# Shaping an antibody Fv against a heavy metal-binding protein

The target is a heavy metal-binding protein from Pseudomonadota, possibly a single domain of a larger chain.

Target sequence: MTHAELSIQGMTCQHCVAAVEKALRKIPEVQSVIVQLDTQSATVEGTSLNPETLIQAIEEEGYTAQAR

The site spans two stretches. One runs from a loop bearing Gly10, Thr12 and Cys13 into a helix presenting His15, Ala18, Ala19, Lys22 and Lys26. The other is an acidic helix end, Glu59 to Glu61, followed by Gly62 and Tyr63 in a loop.

Starting Fv: VH: EVQLVESGGGLVQPGGSLRLSCAASGFPFDISMMHWVRQAPGKGLEWVARIRVDTGKTRYADSVKGRFTISADTSKNTAYLQMNSLRAEDTAVYYCSRDDHDYDHAFVVWGQGTLVTVSS VL: DIQMTQSPSSLSASVGDRVTITCRASQDILDDLAWYQQKPGKAPKLLIYSASTLQSGVPSRFSGSRSGTDFTLTISSLQPEDFATYYCQQGFFGRYTFGQGTKVEIK

In silico complex, binder last:
Amino acid sequence: MTHAELSIQGMTCQHCVAAVEKALRKIPEVQSVIVQLDTQSATVEGTSLNPETLIQAIEEEGYTAQAR
Amino acid sequence: EVQLVESGGGLVQPGGSLRLSCAASGFPFDISMMHWVRQAPGKGLEWVARIRVDTGKTRYADSVKGRFTISADTSKNTAYLQMNSLRAEDTAVYYCSRDDHDYDHAFVVWGQGTLVTVSS
Amino acid sequence: DIQMTQSPSSLSASVGDRVTITCRASQDILDDLAWYQQKPGKAPKLLIYSASTLQSGVPSRFSGSRSGTDFTLTISSLQPEDFATYYCQQGFFGRYTFGQGTKVEIK
């Protein structure tokens, strides 16, 4: 998987967006991340992405996420 | 400027309950990740629980799961630790602290702690 | 779980000595390691975050470094106020683990 879309619940401000973005960018397989507050979503590009790992990273920051 | 003040510690018998408070000021509490960290007398630091205040999402150390509940009240800028079924090994100074993703989840701000003693 | 193995557990040193303390993570934690100083009866104080970034107000004699999963705190010239206990802490993936601590005592 080289592309993933995630729905995220609980982001209320740009500090939340920054936290999620940083958490996802720490994953070695991730090459780019766009986190959008208005759509409550993240778009992730990379190599051999594991959706469960992406979701776990978001949940460790205190949010909820699902693959789309 | 930035302050965390713990309160509510004391002497309690095994099996008893106690609620700790952490009053916060000088930072945006409602978007913060708040923690409790404890230190038994003469021992090291042990993480206990955290809450992301804006979502209410919590996490607990295995040693306290099912017995302790962390919560927050944004109207009072206060985090709480409800401790039930207390045991002697829960005796410690309890610190509240704040982490931040900009610090890679380092504990940037600490209170001065409140002592909990669980003894017959 | 990520275990943090800190060494030594204690050391004795003189004012002016160079002191090094190490912390090893049981798995890769990137740069998500912090160092704290704690004096008796006081809360811990953040010294270094992100493995090597000095917290505001901390003297430049403190430094941190990373090699893989090995992390080092260095005090280049020990001062009287540096006699304390030091802890490492990892915050990788929201699991918060401390090292056992290193007590730095006067020789």
């Amino acid at each position: 998987m080289t592309h993933a879309e995630l729905s995220i619940q609980g982001m209320t401000c740009q500090h939340c967006v920054a936290a999620v973005e940083k958490a996802l960018r720490k994953i070695p397989e991730v090459q780019s991340v766009i986190v959008q507050l208005d759509t409550q979503s993240a778009t992730v590009e990379g190599t051999s992405l594991n959706p469960e790992t992406l979701i776990q990273a978001i949940e460790e920051e205190g949010y909820t996420a699902q693959a789309r | 400027e930035v302050q965390l003040v713990e309160s509510g510690g004391g002497l309690v018998q095994p099996g008893g309950s106690l609620r700790l408070s952490c009053a916060a000021s000088g930072f945006p509490f409602d978007i913060s990740m708040m923690h409790w960290v404890r230190q038994a007398p003469g021992k090291g630091l042990e993480w206990v629980a955290r809450i992301r205040v804006d979502t209410g999402k919590t996490r607990y150390a295995d040693s306290v799961k099912g017995r302790f509940t962390i919560s927050a009240d944004t109207s009072k800028n206060t985090a709480y630790l409800q401790m039930n079924s207390l045991r002697a090994e829960d005796t410690a100074v309890y610190y509240c602290s704040r982490d931040d993703h900009d610090y890679d989840h380092a504990f940037v701000v600490w209170g001065q702690g409140t002592l909990v003693t669980v003894s017959s | 779980d990520i275990q943090m193995t800190q060494s030594p557990s204690s050391l004795s040193a003189s004012v002016g000595d160079r002191v090094t303390i190490t912390c090893r993570a049981s798995q890769d934690i990137l740069d998500d390691l912090a160092w704290y100083q704690q004096k008796p009866g006081k809360a811990p104080k953040l010294l270094i975050y992100s493995a090597s970034t000095l917290q505001s107000g901390v003297p430049s004699r403190f430094s941190g470094s990373r090699s893989g999963t090995d992390f080092t705190l260095t005090i280049s010239s020990l001062q009287p106020e540096d006699f304390a206990t030091y802890y490492c802490q990892q915050g990788f993936f929201g699991r918060y683990t401390f090292g056992q601590g290193t007590k730095v005592e006067i020789k």

Binder residues are labelled VH or VL and numbered sequentially along each chain; all other residues are the target's. Every structure and binding effect here is a model prediction, not an experimental finding. Each round is built on and compared with the reference, the best design so far.

## Round 1

VH Arg50 to Val is paired with VL Leu30 to Val. The arginine, in CDR-H2, hydrogen-bonds to the Glu60 backbone, and the leucine, in CDR-L1, lies against Lys26.

Computed binding goes down sharply, and the Fv has no reliable placement. Valine cannot replace the arginine's hydrogen bond and is shorter than leucine, so either substitution could be responsible.

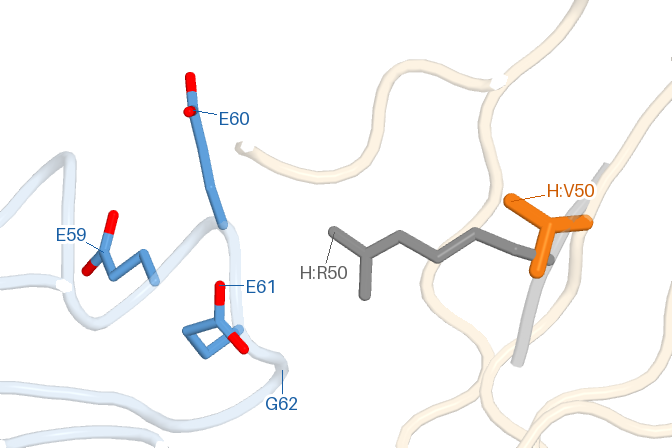
VH Arg50 to Val near Glu60 and Glu61, with the old side chain gray, the new one orange and target residues blue. Each close-up shows one of several predicted models, with close polar atoms joined by dashes; the text counts only contacts that most of the models share.

## Round 2

The substitutions are VH Thr55 to Leu and VH Arg59 to Val, both in CDR-H2. The threonine touches Gly10 and Tyr63 and hydrogen-bonds to the Gly62 backbone, while the arginine forms a salt bridge with Glu60.

The variant comes out behind in the prediction. Its docking is too uncertain to read, but neither hydrocarbon side chain can supply the polar interaction it replaces.

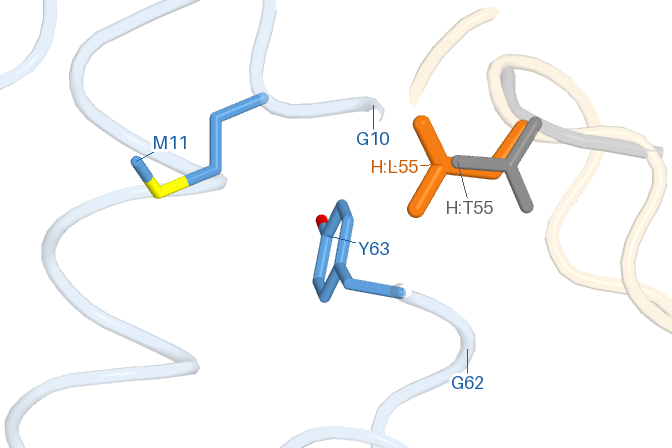
VH Thr55 to Leu, laid onto the reference pose, beside Gly10, Gly62 and Tyr63.

## Round 3

VH Arg52 to Phe comes with VH Thr55 to Val. The arginine lies against Gly62 and Tyr63, hydrogen-bonding to that tyrosine and to the Glu61 backbone; the threonine bonds to the Gly62 backbone.

This is a much poorer predicted binder, with no settled orientation. Valine keeps threonine's shape and phenylalanine offers a broad surface, which suggests that packing alone does not satisfy this loop's exposed polar groups.

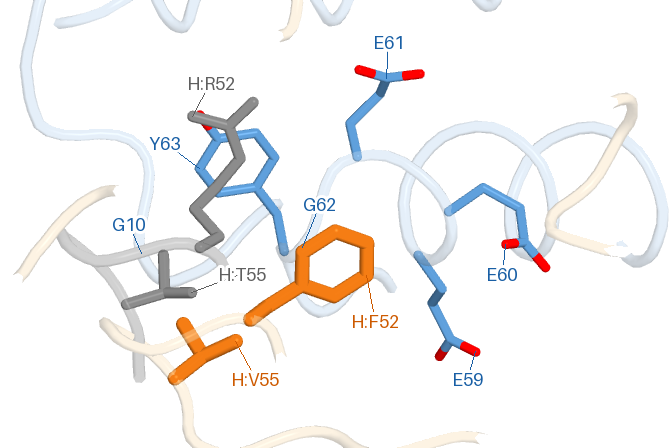
VH Arg52 to Phe and VH Thr55 to Val near Glu61, Gly62 and Tyr63.

## Round 4

VL Gly94 to Ser adds a small side chain in CDR-L3, where the glycine only grazes Glu60.

Computed binding goes up, and the variant becomes the reference. The serine rests against Glu60 and hydrogen-bonds to its backbone and to Glu61. Nearby, VL Phe93 leaves Glu60 and joins VL Asp32 in packing against Lys26. A compact hydroxyl probably suits this spot because it offers the acidic patch a donor while needing little room.

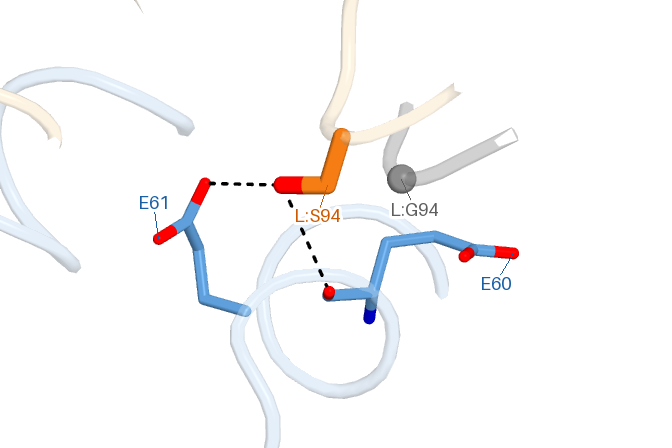
VL Gly94 to Ser beside Glu60 and Glu61.

## Round 5

VH Asp54 to Leu is combined with VH His101 to Gly. The aspartate, in CDR-H2, skims Gly10, Thr12, Cys16 and Tyr63. The histidine, in CDR-H3, covers His15, Ala18 and Ala19, and its backbone hydrogen-bonds to Lys22.

The pair is expected to reduce affinity. The leucine reaches Thr12 and the glycine keeps the backbone bond, but the helix packing is gone. VL Phe93 also loses Lys26 and Ile27, and VL Arg95 loses a salt bridge to Glu60. Uncovering the helix is a plausible cost, though the leucine's share is unknown.

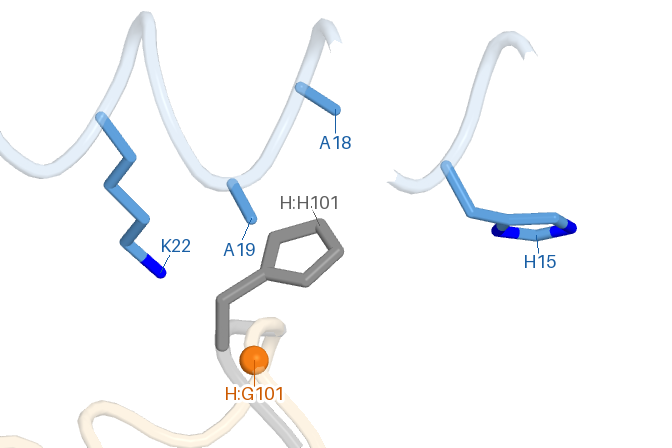
VH His101 to Gly facing His15, Ala18, Ala19 and Lys22.

## Round 6

VH His101 to Phe is tested alone, changing the ring that lies over His15, Ala18 and Ala19.

The result is a poorer predicted binder. Phenylalanine keeps the histidine's contacts and adds packing on Lys22, and VH Arg52 settles against Glu61. However, VL Asp32 and VL Phe93 stop packing on Lys26, and the latter also leaves Ile27. In this setting, the larger ring may fit locally at the expense of the VL contacts.

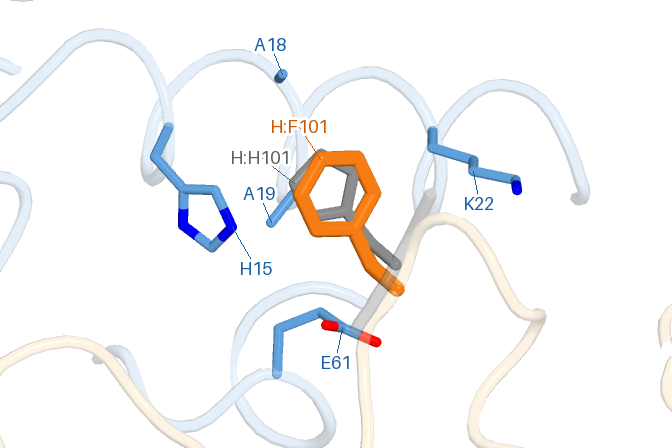
VH His101 to Phe beside His15, Ala18, Ala19 and Lys22.

## Round 7

VH Arg59 to Tyr replaces a salt-bridge partner of Glu60.

Computed binding falls steeply, and no dependable complex emerges. As the only substitution, it accounts for the drop. Tyrosine can donate a hydrogen bond, but it probably cannot stand in for a flexible, positively charged side chain beside these glutamates.

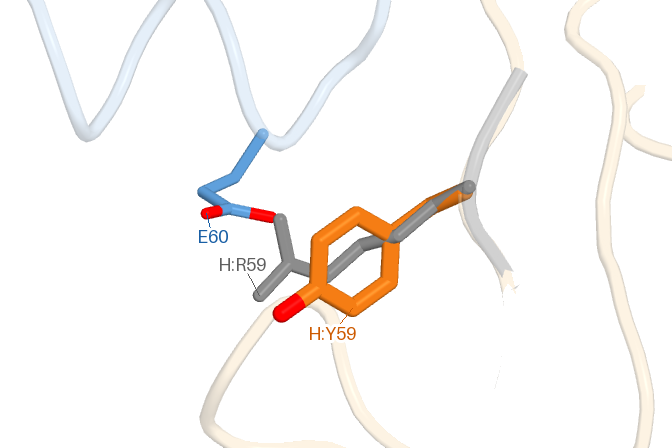
VH Arg59 to Tyr, laid onto the reference pose, near Glu60.

## Round 8

VH Met33 to Gln accompanies VH Asp54 to Pro. The methionine, in CDR-H1, leans on Glu61, and the aspartate sits at the margin of the Gly10 to Thr12 loop.

The variant lands far behind in the prediction, without a trustworthy pose. Glutamine may pack less well than methionine, or proline may distort CDR-H2; this round cannot separate the two.

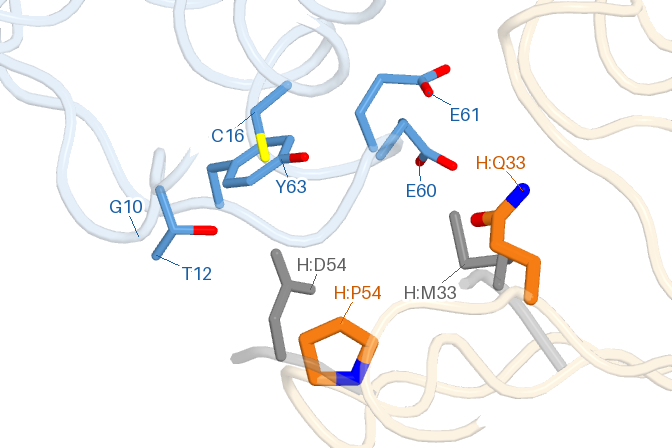
VH Asp54 to Pro and VH Met33 to Gln, with Gly10, Thr12 and Glu61.

## Round 9

VH Asp102 to Trp changes a CDR-H3 residue that only brushes Lys22.

This substitution is expected to reduce affinity greatly. Tryptophan makes equally scant contact, so the contacts do not explain the loss. A negative charge near the lysine may help at a distance, or the bulky ring may disturb the loop.

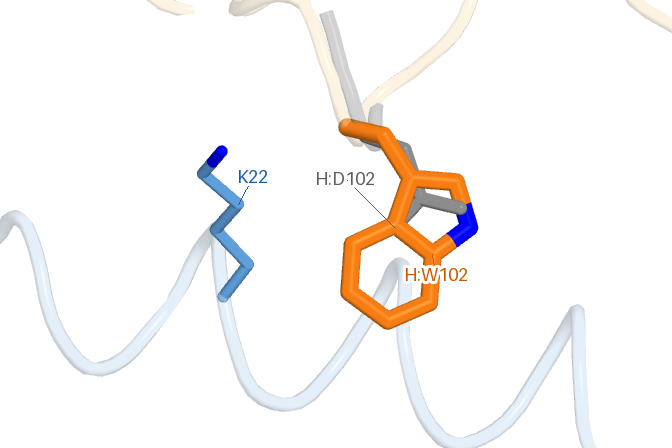
VH Asp102 to Trp near Lys22.

## Round 10

VH Arg52 to Gly is paired with VL Ser94 to Val. The arginine now makes a salt bridge with Glu61 alongside its bonds to the Glu61 backbone and Tyr63. The serine bonds to the Glu60 backbone and to Glu61.

Computed binding goes far down, leaving the Fv's position uncertain. Both chains give up donors to the same acidic corner, a likely cause that cannot be divided between them.

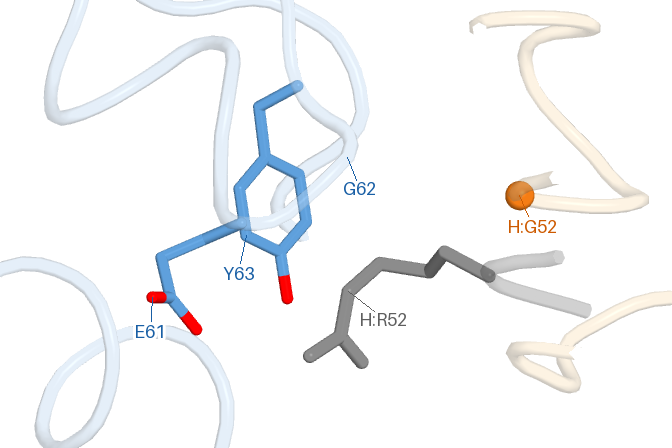
VH Arg52 to Gly beside Glu61, Gly62 and Tyr63.

## Round 11

Here the substitutions are VH Ile31 to Phe and VH Arg50 to Ser. The isoleucine, in CDR-H1, contacts Cys13 and His15, while the arginine reaches the Glu60 backbone.

The prediction puts the variant far behind and yields no convincing pose. Serine is probably too short to take over the arginine's bond, though crowding by the phenylalanine is also possible.

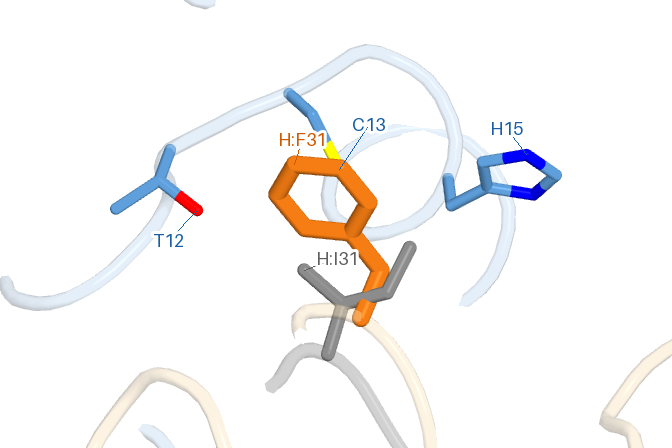
VH Ile31 to Phe near Thr12, Cys13 and His15.

## Round 12

VH Ile31 to Asp comes with VL Phe93 to Arg. The isoleucine touches Cys13 and His15, and the phenylalanine, in CDR-L3, lies against Ala23, Lys26, Ile27 and Ala57.

The pair comes out ahead in the prediction and becomes the reference. The aspartate retains only His15, and the arginine packs against Glu60. VH Asp54 gains a hydrogen bond to Thr12, while VL Asp32 loses its packing on Lys26. VL Ser94 trades its earlier bonds for ones to Glu60 from its own backbone and side chain. Extra positive charge near the glutamates may help, although no salt bridge from the new arginine is seen and neither substitution is isolated.

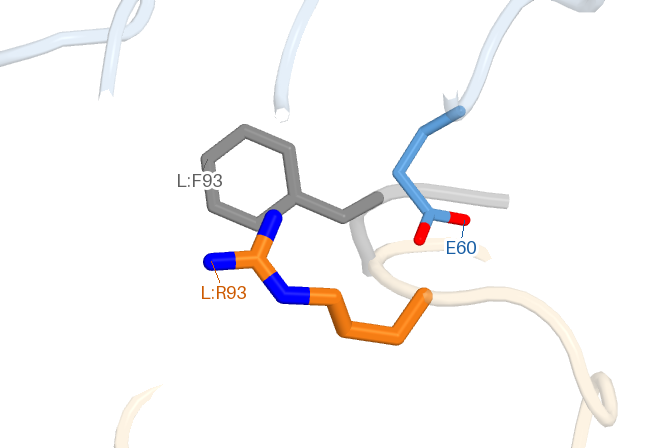
VL Phe93 to Arg beside Glu60, with the previous binder laid onto the new pose.

## Round 13

VH Met33 to Thr is combined with VH Arg59 to Asn. The methionine rests on Glu61; the arginine, in this reference, only skirts Glu59 and Glu60.

This is a far poorer predicted binder, and it cannot be placed reliably. Both replacements are shorter, so lost packing or lost charge could be to blame. Round 7 makes the arginine a suspect despite its faint contact.

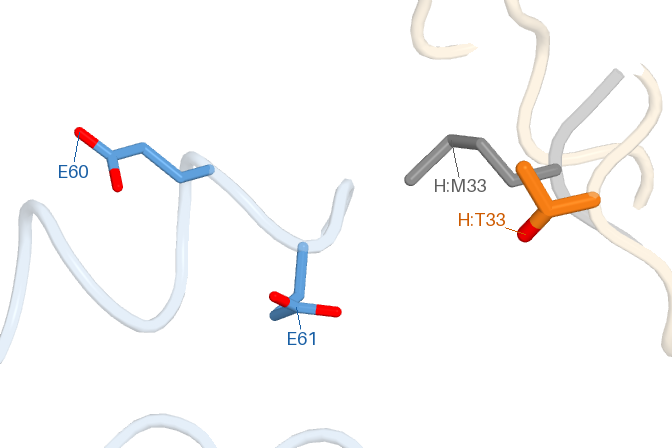
VH Met33 to Thr near Glu60 and Glu61.

## Round 14

VH Arg50 to Ile and VH Arg59 to His replace the donor to the Glu60 backbone and its neighbour near Glu59 and Glu60.

Computed binding drops heavily, with no well-defined pose. Isoleucine is nonpolar and histidine is mostly neutral at physiological pH, so the acidic patch probably loses much of its electrostatic complement.

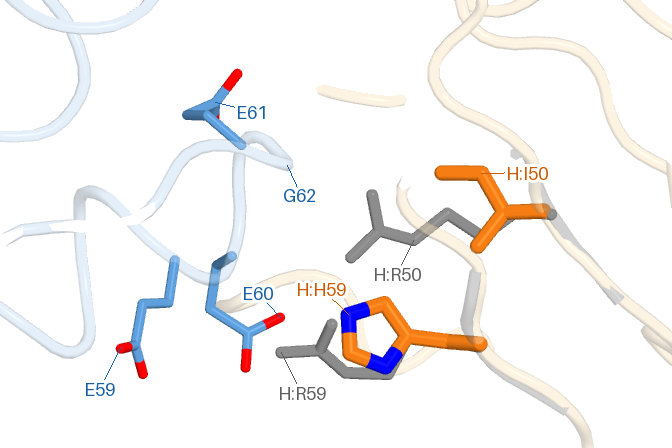
VH Arg50 to Ile and VH Arg59 to His, laid onto the reference pose, facing Glu59 to Gly62.

## Round 15

VH Asp31 to Ile restores the original residue, alongside VL Tyr96 to Phe. The aspartate touches His15, and the tyrosine, in CDR-L3, is at the fringe of Glu60.

Computed binding is about unchanged, so the reference stays. Isoleucine regains Cys13, phenylalanine makes no stable contact, and VH Asp54 loses its bond to Thr12. Unless these effects cancel, VH position 31 accepts either residue, hinting that VL Arg93 matters more to the gain in round 12.

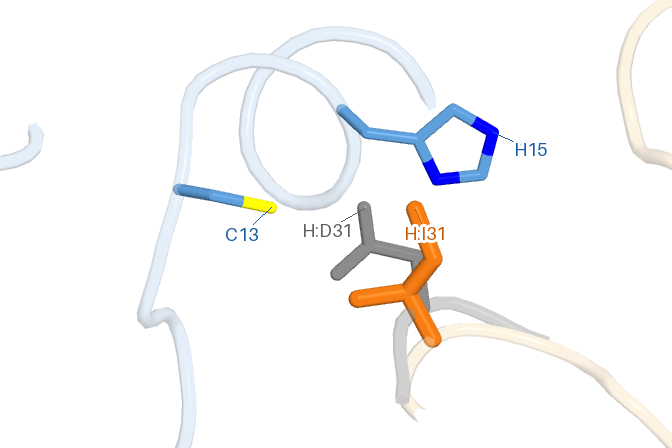
VH Asp31 to Ile beside Cys13 and His15.

## Round 16

VH Asp54 to Tyr is paired with VH Lys57 to Ala, both in CDR-H2. The aspartate hydrogen-bonds to Thr12, and the lysine lies against Gly62.

Together they are expected to enhance affinity, and this variant becomes the reference. Tyrosine packs over Gly10 and Thr12, alanine still touches Gly62, and VH Asp31 takes up hydrogen bonding to Thr12. A flat ring plausibly suits the surface that a glycine leaves open, though the alanine may contribute too.

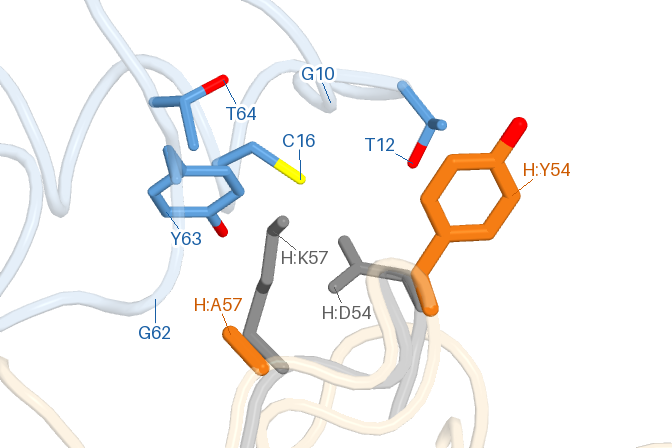
VH Asp54 to Tyr and VH Lys57 to Ala, with Gly10, Thr12 and Gly62.

## Round 17

VH His101 to Phe returns, now with VH Asp102 to Glu. The histidine covers His15, Ala18 and Ala19, and the aspartate grazes Lys22.

The variant comes out about level in the prediction, and the reference is kept. Phenylalanine again adds packing on Lys22, while glutamate stays peripheral and preserves the charge. The penalty of round 6 may be absent because VL Phe93, whose contacts suffered there, has been replaced, or the glutamate may offset it.

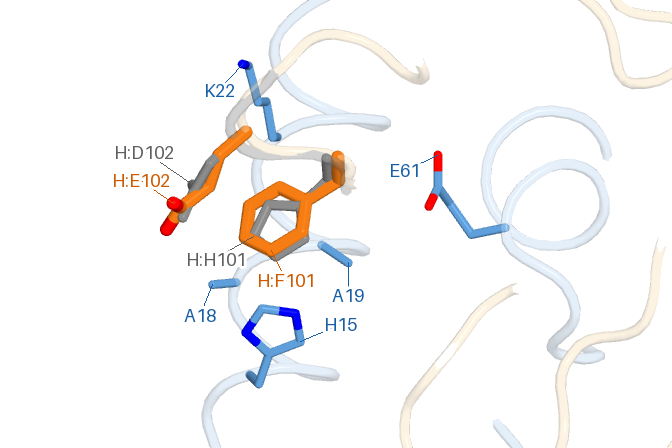
VH His101 to Phe and VH Asp102 to Glu near His15, Ala18, Ala19 and Lys22.

## What the target wants

The best design comes from round 16 and carries VH Asp31, VH Tyr54, VH Ala57, VL Arg93 and VL Ser94. It is a far better predicted binder than the starting Fv, with a confidently modelled interface.

Final Fv: VH: EVQLVESGGGLVQPGGSLRLSCAASGFPFDDSMMHWVRQAPGKGLEWVARIRVYTGATRYADSVKGRFTISADTSKNTAYLQMNSLRAEDTAVYYCSRDDHDYDHAFVVWGQGTLVTVSS VL: DIQMTQSPSSLSASVGDRVTITCRASQDILDDLAWYQQKPGKAPKLLIYSASTLQSGVPSRFSGSRSGTDFTLTISSLQPEDFATYYCQQGFRSRYTFGQGTKVEIK

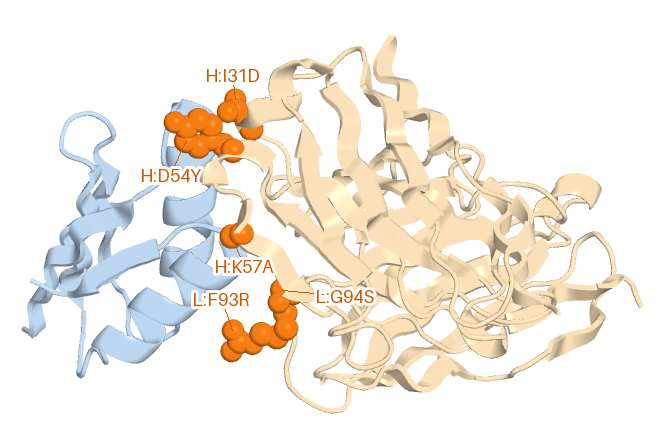
The final complex, with the target pale blue, the binder pale orange and side chains that differ from the start as orange spheres.

The predictions favor long, positive side chains and hydrogen-bond donors around Glu60, Glu61 and Gly62. VH Arg50, VH Arg52 and VH Arg59 provide these, although only the last is tested alone. A small hydroxyl at VL Ser94 is the one isolated gain. VH Thr55, VH His105 and the packing of VH Met33 support this corner, while VL Arg93 makes no clear contact in the final model.

On the other helix, the modelled interface pairs Lys22 and Lys26 with acids, VH Asp104 and VL Asp32, and places a ring at VH position 101 over His15, Ala18 and Ala19. Around Gly10 and Thr12, it favors VH Tyr54 in combination with a small VH Ala57, with some latitude at VH position 31.

The predictions argue against stripping charge or donors from the face that meets the glutamates, and against exchanging the acid at VH position 102 for a bulky aromatic. Even a residue that scarcely touches this target can matter greatly to computed binding.